# Side-chain replacements in a nanobody against an archaeal NYN domain-containing protein

Target, an archaeal NYN domain-containing protein: MRDSVGLIVNGPNVLLKKYNFNLESILNAVKNWGRIVIGKVILNHNAPQKLIETVINHGLEPVIVNGRVDVAFTVEAMKLIYNSKISVLALAVRDAHFLPVLIEAKKAGKEVVIVGPRVLSEVLQNAADKVIILSP

Starting nanobody (VHH), numbered sequentially along the chain: QVQLQESGGGLVQPGGSLRLSCAASGDTISEYVLGWYRQSPGKQRELVATISSYGNPYHVYSVKGRFTISRENAKNAWYLQMNSLKPEDTGVYYCHAGRPGRPGSWGQGTQVTVSS

In silico complex, binder last:
Amino acid sequence: MRDSVGLIVNGPNVLLKKYNFNLESILNAVKNWGRIVIGKVILNHNAPQKLIETVINHGLEPVIVNGRVDVAFTVEAMKLIYNSKISVLALAVRDAHFLPVLIEAKKAGKEVVIVGPRVLSEVLQNAADKVIILSP
Amino acid sequence: QVQLQESGGGLVQPGGSLRLSCAASGDTISEYVLGWYRQSPGKQRELVATISSYGNPYHVYSVKGRFTISRENAKNAWYLQMNSLKPEDTGVYYCHAGRPGRPGSWGQGTQVTVSS
């Protein structure tokens, strides 16, 4: 049986033109680790409408926030961590301050896959079970 | 593949209300992200509202506070309650269902006309 993947993407953190990251690249990289059963993309309130529609068109949930994106990302990640139907947590993030999320996922028995750009924090890379670096 | 059928469209006066329904068959909707789009004449189809598999709704700014998306997994259906309708809400409304790793599915559309 294939592993069930929960995917969460920090939109402001990784969906930047300068890294040439897009949702299709993230999805293609993650699909090799199992079937994505839940996917979420955290976006701030000023996200372009076309980006929101792209998220929906890939079958992912846009989580639009007015407050701190980091807080919203962490809350939604915890929901996936404690979802018993998820065996793999795939995080598309860049910054080291998300390390507590990775640690909690591993404590909950989840395999942690990090998807990020070349500038992905070395602390996150060392903590993850698998690291996927996406470059153009 | 999931097949979708809209109902509930019609002609209504400004300020009136309509409730659209989408019935799904061929698959259960529990893992799907569900939505409503609309298309005015001469324009591209645009998002109106979406609701996650967890039941978290999102409404575009132009309809926020007037429209409410909801889902009923037990009936394999979801809805768009449209209140305080305006002439600019006129168009063909399409339901949409998607899940990761698949092309989304679309209904055939139901006409909504808001006219005095």

All structures and binding changes described here are computational predictions, not experimental observations.

## Trial 1: I29L + V33L

Both positions lie in the binder's CDR1. I29 has no stable contact with the target, while V33 only grazes target G59, L60 and E61. Against the starting design, I29L + V33L is predicted to give a better binder, which becomes the parent, the design on which further replacements are made.

L29 remains out of contact, but L33 rests against target I56 and G59. Binder E31 also gains contact with target V37, and the backbone of binder G101 hydrogen-bonds to target K31. Leucine's longer reach at 33 plausibly helps, though neither replacement is tested alone.

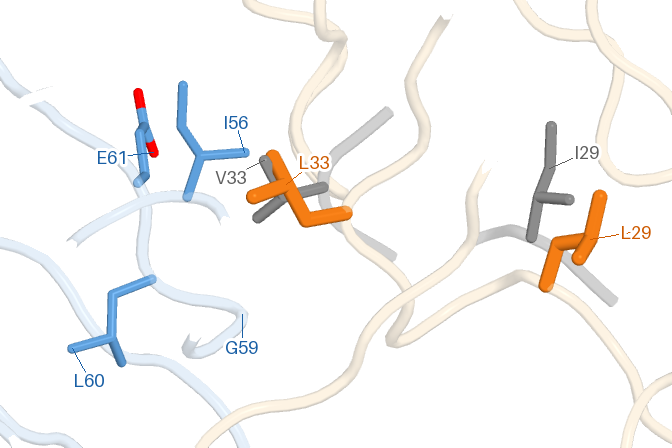
I29L + V33L near target I56, G59, L60 and E61, with old side chains gray, new ones orange and target residues blue. Throughout, dashed lines are the polar contacts of just the one model drawn; the text follows the consensus of the predictions, so the two can differ.

## Trial 2: L33P + S52N

Binder L33 lies against target I56 and G59, and S52, in CDR2, against target E61. With L33P + S52N, predicted binding moves downward, so the parent stays.

Both new residues touch target E61, but position 33 gives up its former partners. Binder E31 loses target V37 and its salt bridge to R35, and binder Y54 loses target K40. Proline may distort CDR1, although either replacement could be responsible.

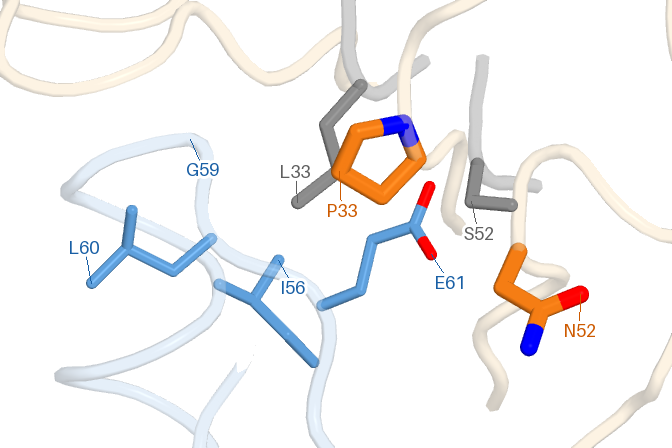
L33P + S52N with target I56, G59, L60 and E61.

## Trial 3: G101Y

Binder G101, in CDR3, uses its backbone to hydrogen-bond with target K31 and the backbone of target H58. With G101Y, the binder likely ranks below the parent, which is kept.

Tyrosine touches target L27, K31 and I36 and hydrogen-bonds to the backbone of L27 and K31. However, glycine's own bonds disappear, and binder P100 loses target L60. The close backbone approach that glycine permits seems worth more than the added surface.

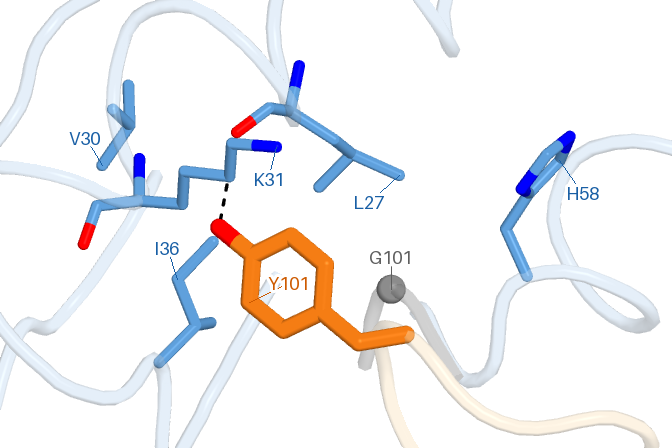
G101Y with target L27, K31, I36 and H58.

## Trial 4: G101W

Tryptophan now replaces the same glycine, whose backbone bonds to target K31 and H58. The resulting design is predicted to bind far more loosely than the parent and is dropped.

W101 lies against target E24, L27 and N28 without either backbone bond. Binder V60 gains target Q49, while binder E31 loses target V37. The bulky ring probably keeps the loop from seating closely.

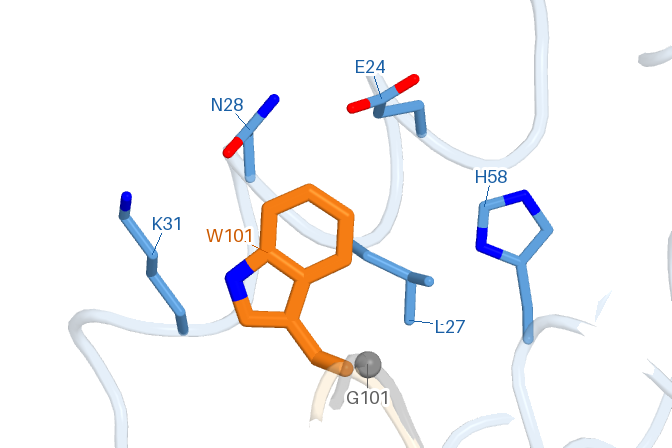
G101W with target E24, L27, N28, K31 and H58.

## Trial 5: L33M + P100K

Binder L33 contacts target I56 and G59, while P100, in CDR3, contacts target I36 and L60. L33M + P100K is predicted to leave a far poorer binder, and the parent stands.

The complex cannot be placed with confidence, so no new contacts can be read. Putting a flexible, charged lysine on a nonpolar patch is a plausible cost, but methionine's share is unknown.

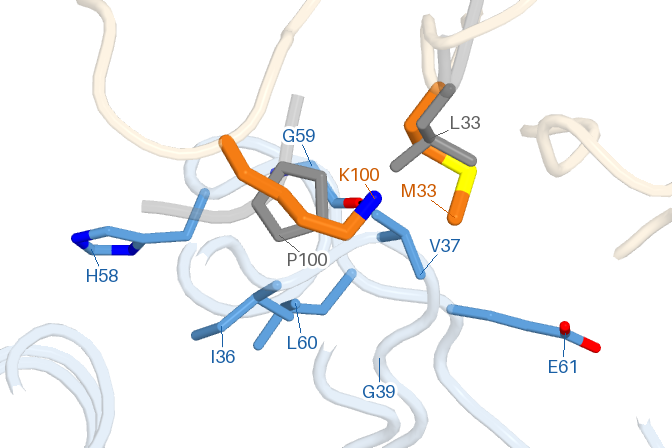
L33M + P100K with target I36, V37, G59, L60 and E61.

## Trial 6: L33Q + R99H

Binder L33 sits on target I56 and G59, and R99, in CDR3, only brushes target H58 and G59. The predicted direction for L33Q + R99H is downward, and neither is retained.

Q33 keeps target G59 but loses I56, H99 makes only glancing contacts, and binder G101 loses its bond to target K31. A polar amide may suit the surface of I56 less well than leucine does.

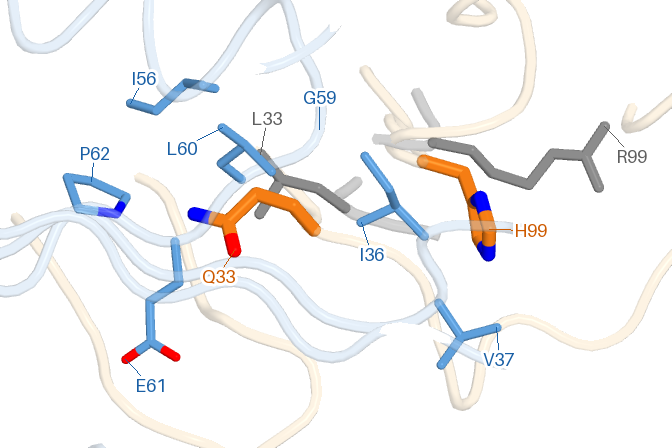
L33Q + R99H with target I36, I56, G59, L60 and E61.

## Trial 7: Y54D

Binder Y54, in CDR2, leans on target I38 and K40. With Y54D, the binder likely ranks above the parent, and it becomes the new parent.

D54 forms a salt bridge with target K40, and binder P100 gains target I38. The aspartate also lies near the like charges of target E61 and E76, but pairing with the lysine apparently outweighs both that repulsion and the loss of the ring.

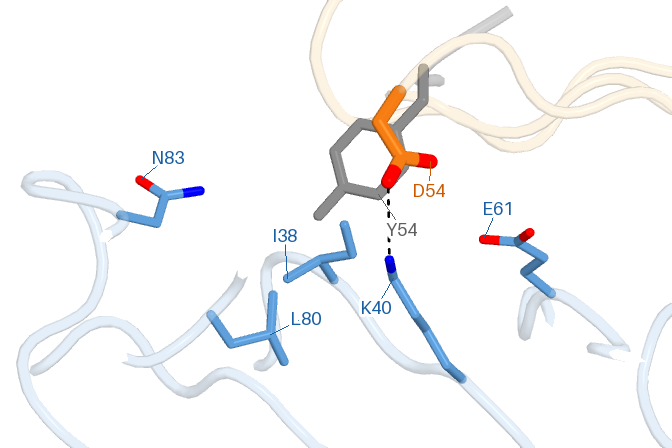
Y54D with target I38, K40 and E61.

## Trial 8: S52N

This time binder S52, which rests against target E61, is replaced alone. The modelled result is a far looser binder than the parent, which is kept.

N52 scarcely reaches target E61. Binder D54 loses its salt bridge to target K40, binder Y37 its hydrogen bond to target N57, and binder E31 its contact with target V37. Such scattered losses suggest that even a modestly larger side chain here disturbs the whole fit.

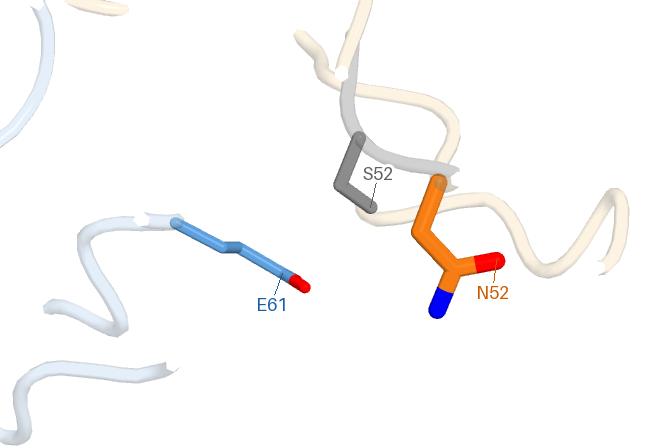
S52N with target E61.

## Trial 9: E31R + S52R

Binder E31 forms a salt bridge with target R35 and touches V37, while binder S52 adjoins target E61. E31R + S52R is predicted to yield a far poorer binder than the parent and is discarded.

No reliable binding arrangement emerges. R31 might repel target R35, and R52 might be too large despite the opposite charge on target E61, but both explanations are conjecture.

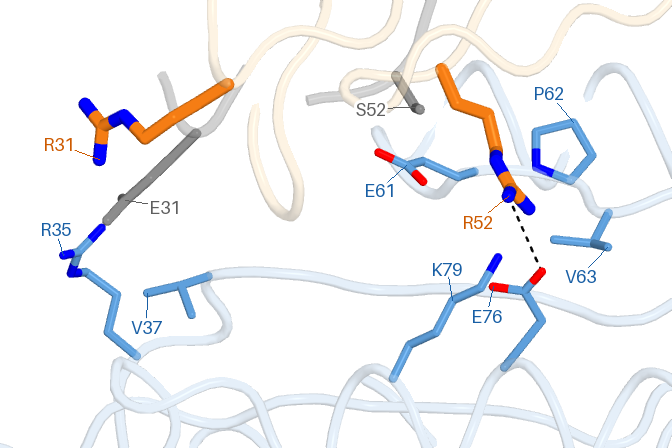
E31R + S52R with target R35, V37, E61 and E76.

## Trial 10: E31A + S52Y

The same binder positions change again: E31, beside target R35 and V37, and S52, beside target E61. For E31A + S52Y, predicted binding falls sharply, so the parent remains.

A31 has no lasting target contact. Y52 touches target E61, but the bridge from binder D54 to target K40 breaks, as it does with S52N. This fits crowding at 52, though the contacts lost at 31 may also matter.

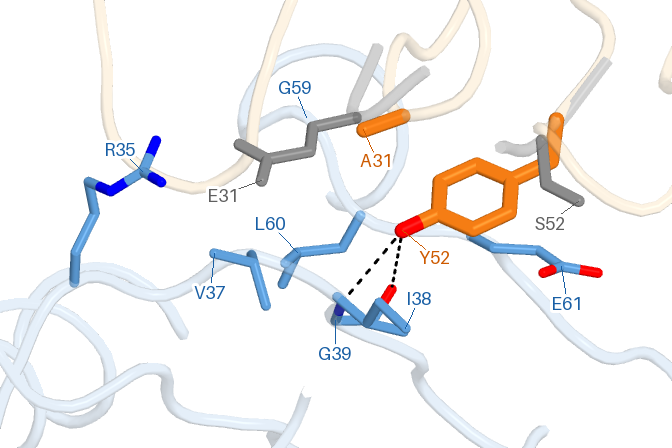
E31A + S52Y with target R35, V37, I38 and E61.

## Trial 11: E31W + R99L

Binder E31 pairs with target R35 and touches V37, while binder R99 skims target H58 and G59. With E31W + R99L, the binder likely ranks above the parent and takes its place.

W31 gives up the salt bridge and spreads over target V37, I38 and K85, while L99 remains marginal. Binder P100 gains target V37, and binder R102 comes near the like charge of target R35. Covering nonpolar surface may repay the lost ion pair, though the contribution of R99L cannot be separated.

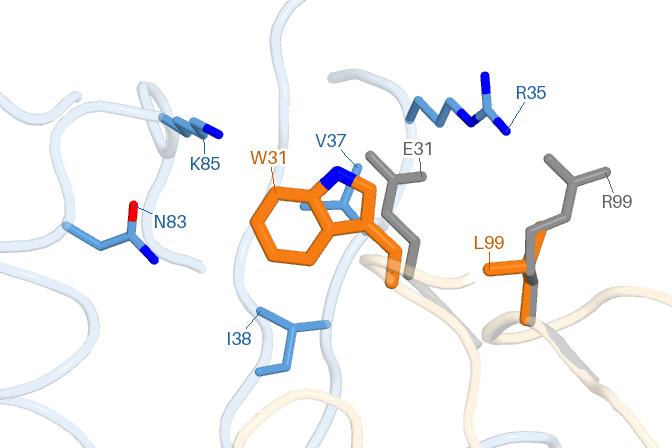
E31W + R99L with target R35, V37, I38 and K85.

## Trial 12: D54R + N56R

In the binder's CDR2, D54 bridges to target K40 and N56 hydrogen-bonds to target E61. The design carrying D54R + N56R is predicted to bind more loosely than the parent and is set aside.

R54 only grazes target N83. R56 forms salt bridges with target E61 and E76 but also approaches the positive target K40 and K79. On this mixed-charge surface, the new ion pairs probably fail to offset the repulsion and the lost bridge.

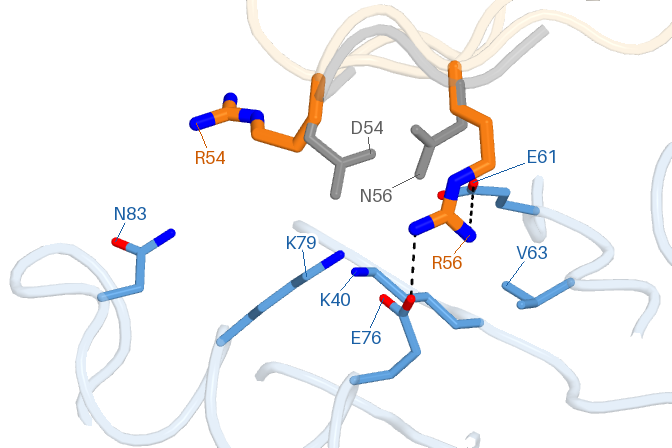
D54R + N56R with target K40, E61, E76, K79 and N83.

## Trial 13: Y58H + G101R

Binder Y58, in CDR2, hydrogen-bonds to target Q49 and covers I52, I56 and I64. Binder G101 makes its backbone bonds to target K31 and H58. Y58H + G101R is predicted to leave a far poorer binder, and the parent is unchanged.

The nanobody shifts on the target. Its new H58 hydrogen-bonds to target E61 and E76, away from the isoleucines, and its L33 leaves target I56 and G59. R101 keeps the backbone bond to target H58 but sits near the like charge of target K31. Either replacement could drive the shift.

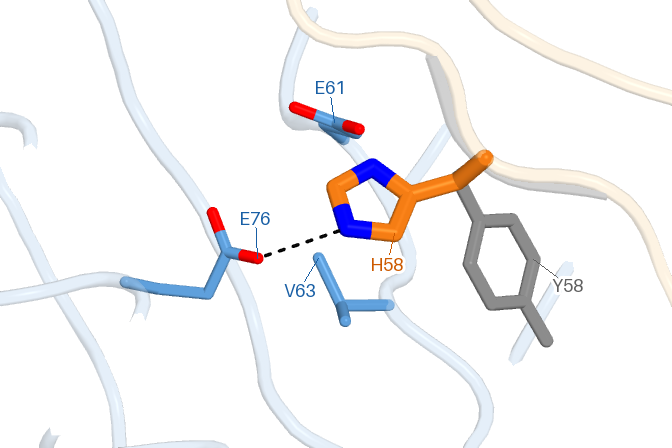
Y58H with target E61, V63 and E76, the old binder laid onto the new pose.

## Trial 14: Y58M + P100Q

Binder Y58 spans target Q49, I52, I56 and I64, and binder P100 nestles among target I36, V37, I38 and L60. With Y58M + P100Q, predicted binding drops steeply, and the parent stays.

M58 merely brushes target P62. Q100 touches target L27 and I36, and neighboring binder G101 loses its backbone bonds. Both nonpolar patches lose coverage, which probably accounts for the decline.

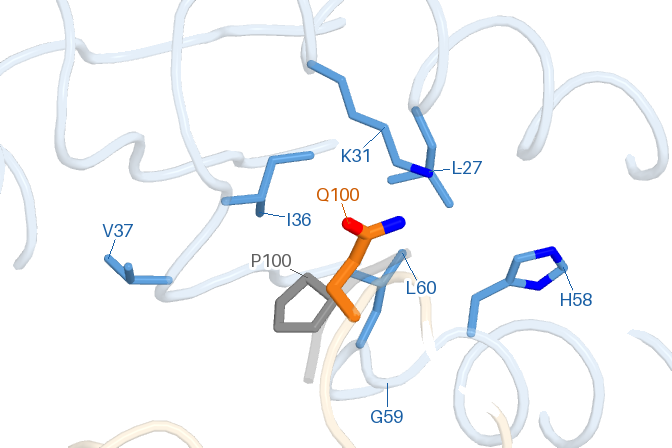
P100Q with target L27, I36, V37 and L60.

## Trial 15: W31E + P100V

Binder W31 covers target V37, I38 and K85, while binder P100 meets target I36, V37, I38 and L60. With W31E + P100V, the binder likely ranks below the parent, so neither is carried forward.

E31 restores the salt bridge to target R35 but loses I38 and K85. V100 retains only target I36 and L60, and binder G101 loses its bond to target K31. Reduced nonpolar contact may explain the result, as may the loss of proline's hold on the loop's shape.

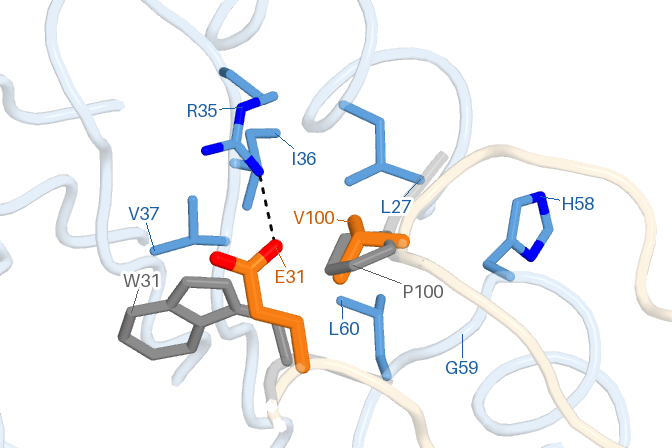
W31E + P100V with target R35, I36, V37 and L60.

## Trial 16: T50Q

Binder T50, in CDR2, rests on target I56. T50Q is predicted to give a looser binder than the parent and is not kept.

Q50 still touches target I56, and binder L33 gains target E61, but binder Y58 loses its hydrogen bond to target Q49. The longer side chain may nudge its neighbors out of position.

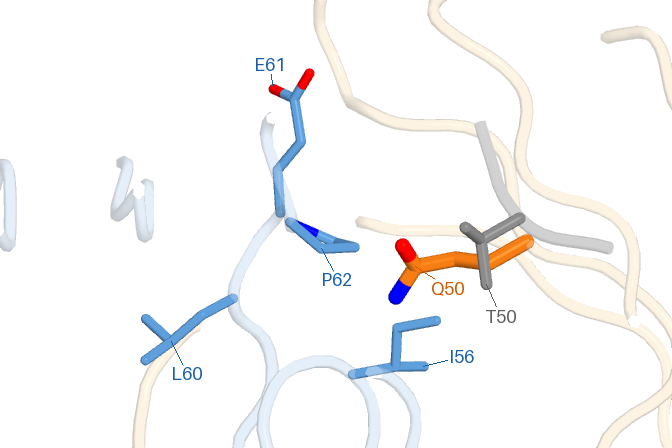
T50Q with target I56, L60, E61 and P62.

## The resulting design

The best design overall comes from trial 11 and carries I29L + E31W + V33L + Y54D + R99L. It is predicted to bind far better than the starting nanobody, with a confidently modelled interface.

Final sequence: QVQLQESGGGLVQPGGSLRLSCAASGDTLSWYLLGWYRQSPGKQRELVATISSDGNPYHVYSVKGRFTISRENAKNAWYLQMNSLKPEDTGVYYCHAGLPGRPGSWGQGTQVTVSS

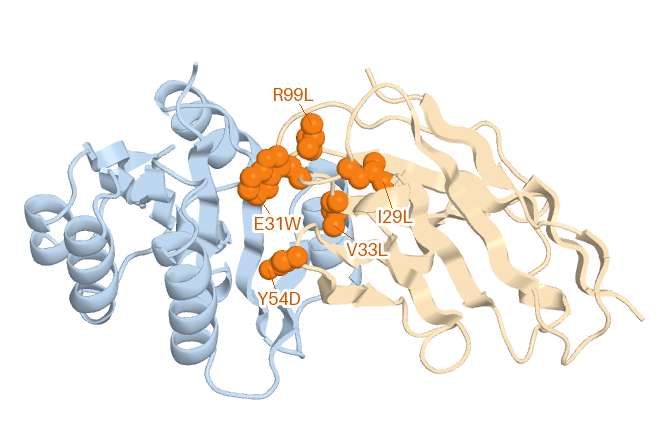
The final complex, with the target pale blue, the binder pale orange and side chains that differ from the start as orange spheres.

## What this target wants from a binder

The predictions favor nonpolar coverage of two target regions. Around target I36, V37, I38 and L60, they favor proline at binder position 100, with a broad aromatic such as W31 alongside. Around target I56, they favor leucine at 33, compact T50, framework L47, and Y58, which also reaches target I52 and I64 and hydrogen-bonds to Q49. Several of these preferences rest on paired replacements and are therefore tentative.

The favored polar groups are short. Binder D54 pairs with target K40, while binder S52 and N56 hydrogen-bond to target E61. Glycine at 101 lets the binder's backbone bond with target K31 and H58. Binder positions 29 and 99 make little or no direct contact.

The predictions argue against enlarging binder positions 50, 52 or 101, putting polar side chains at 33 or 100, removing the tyrosine at 58, or adding arginines to CDR2, where the target's acidic residues have lysines close by.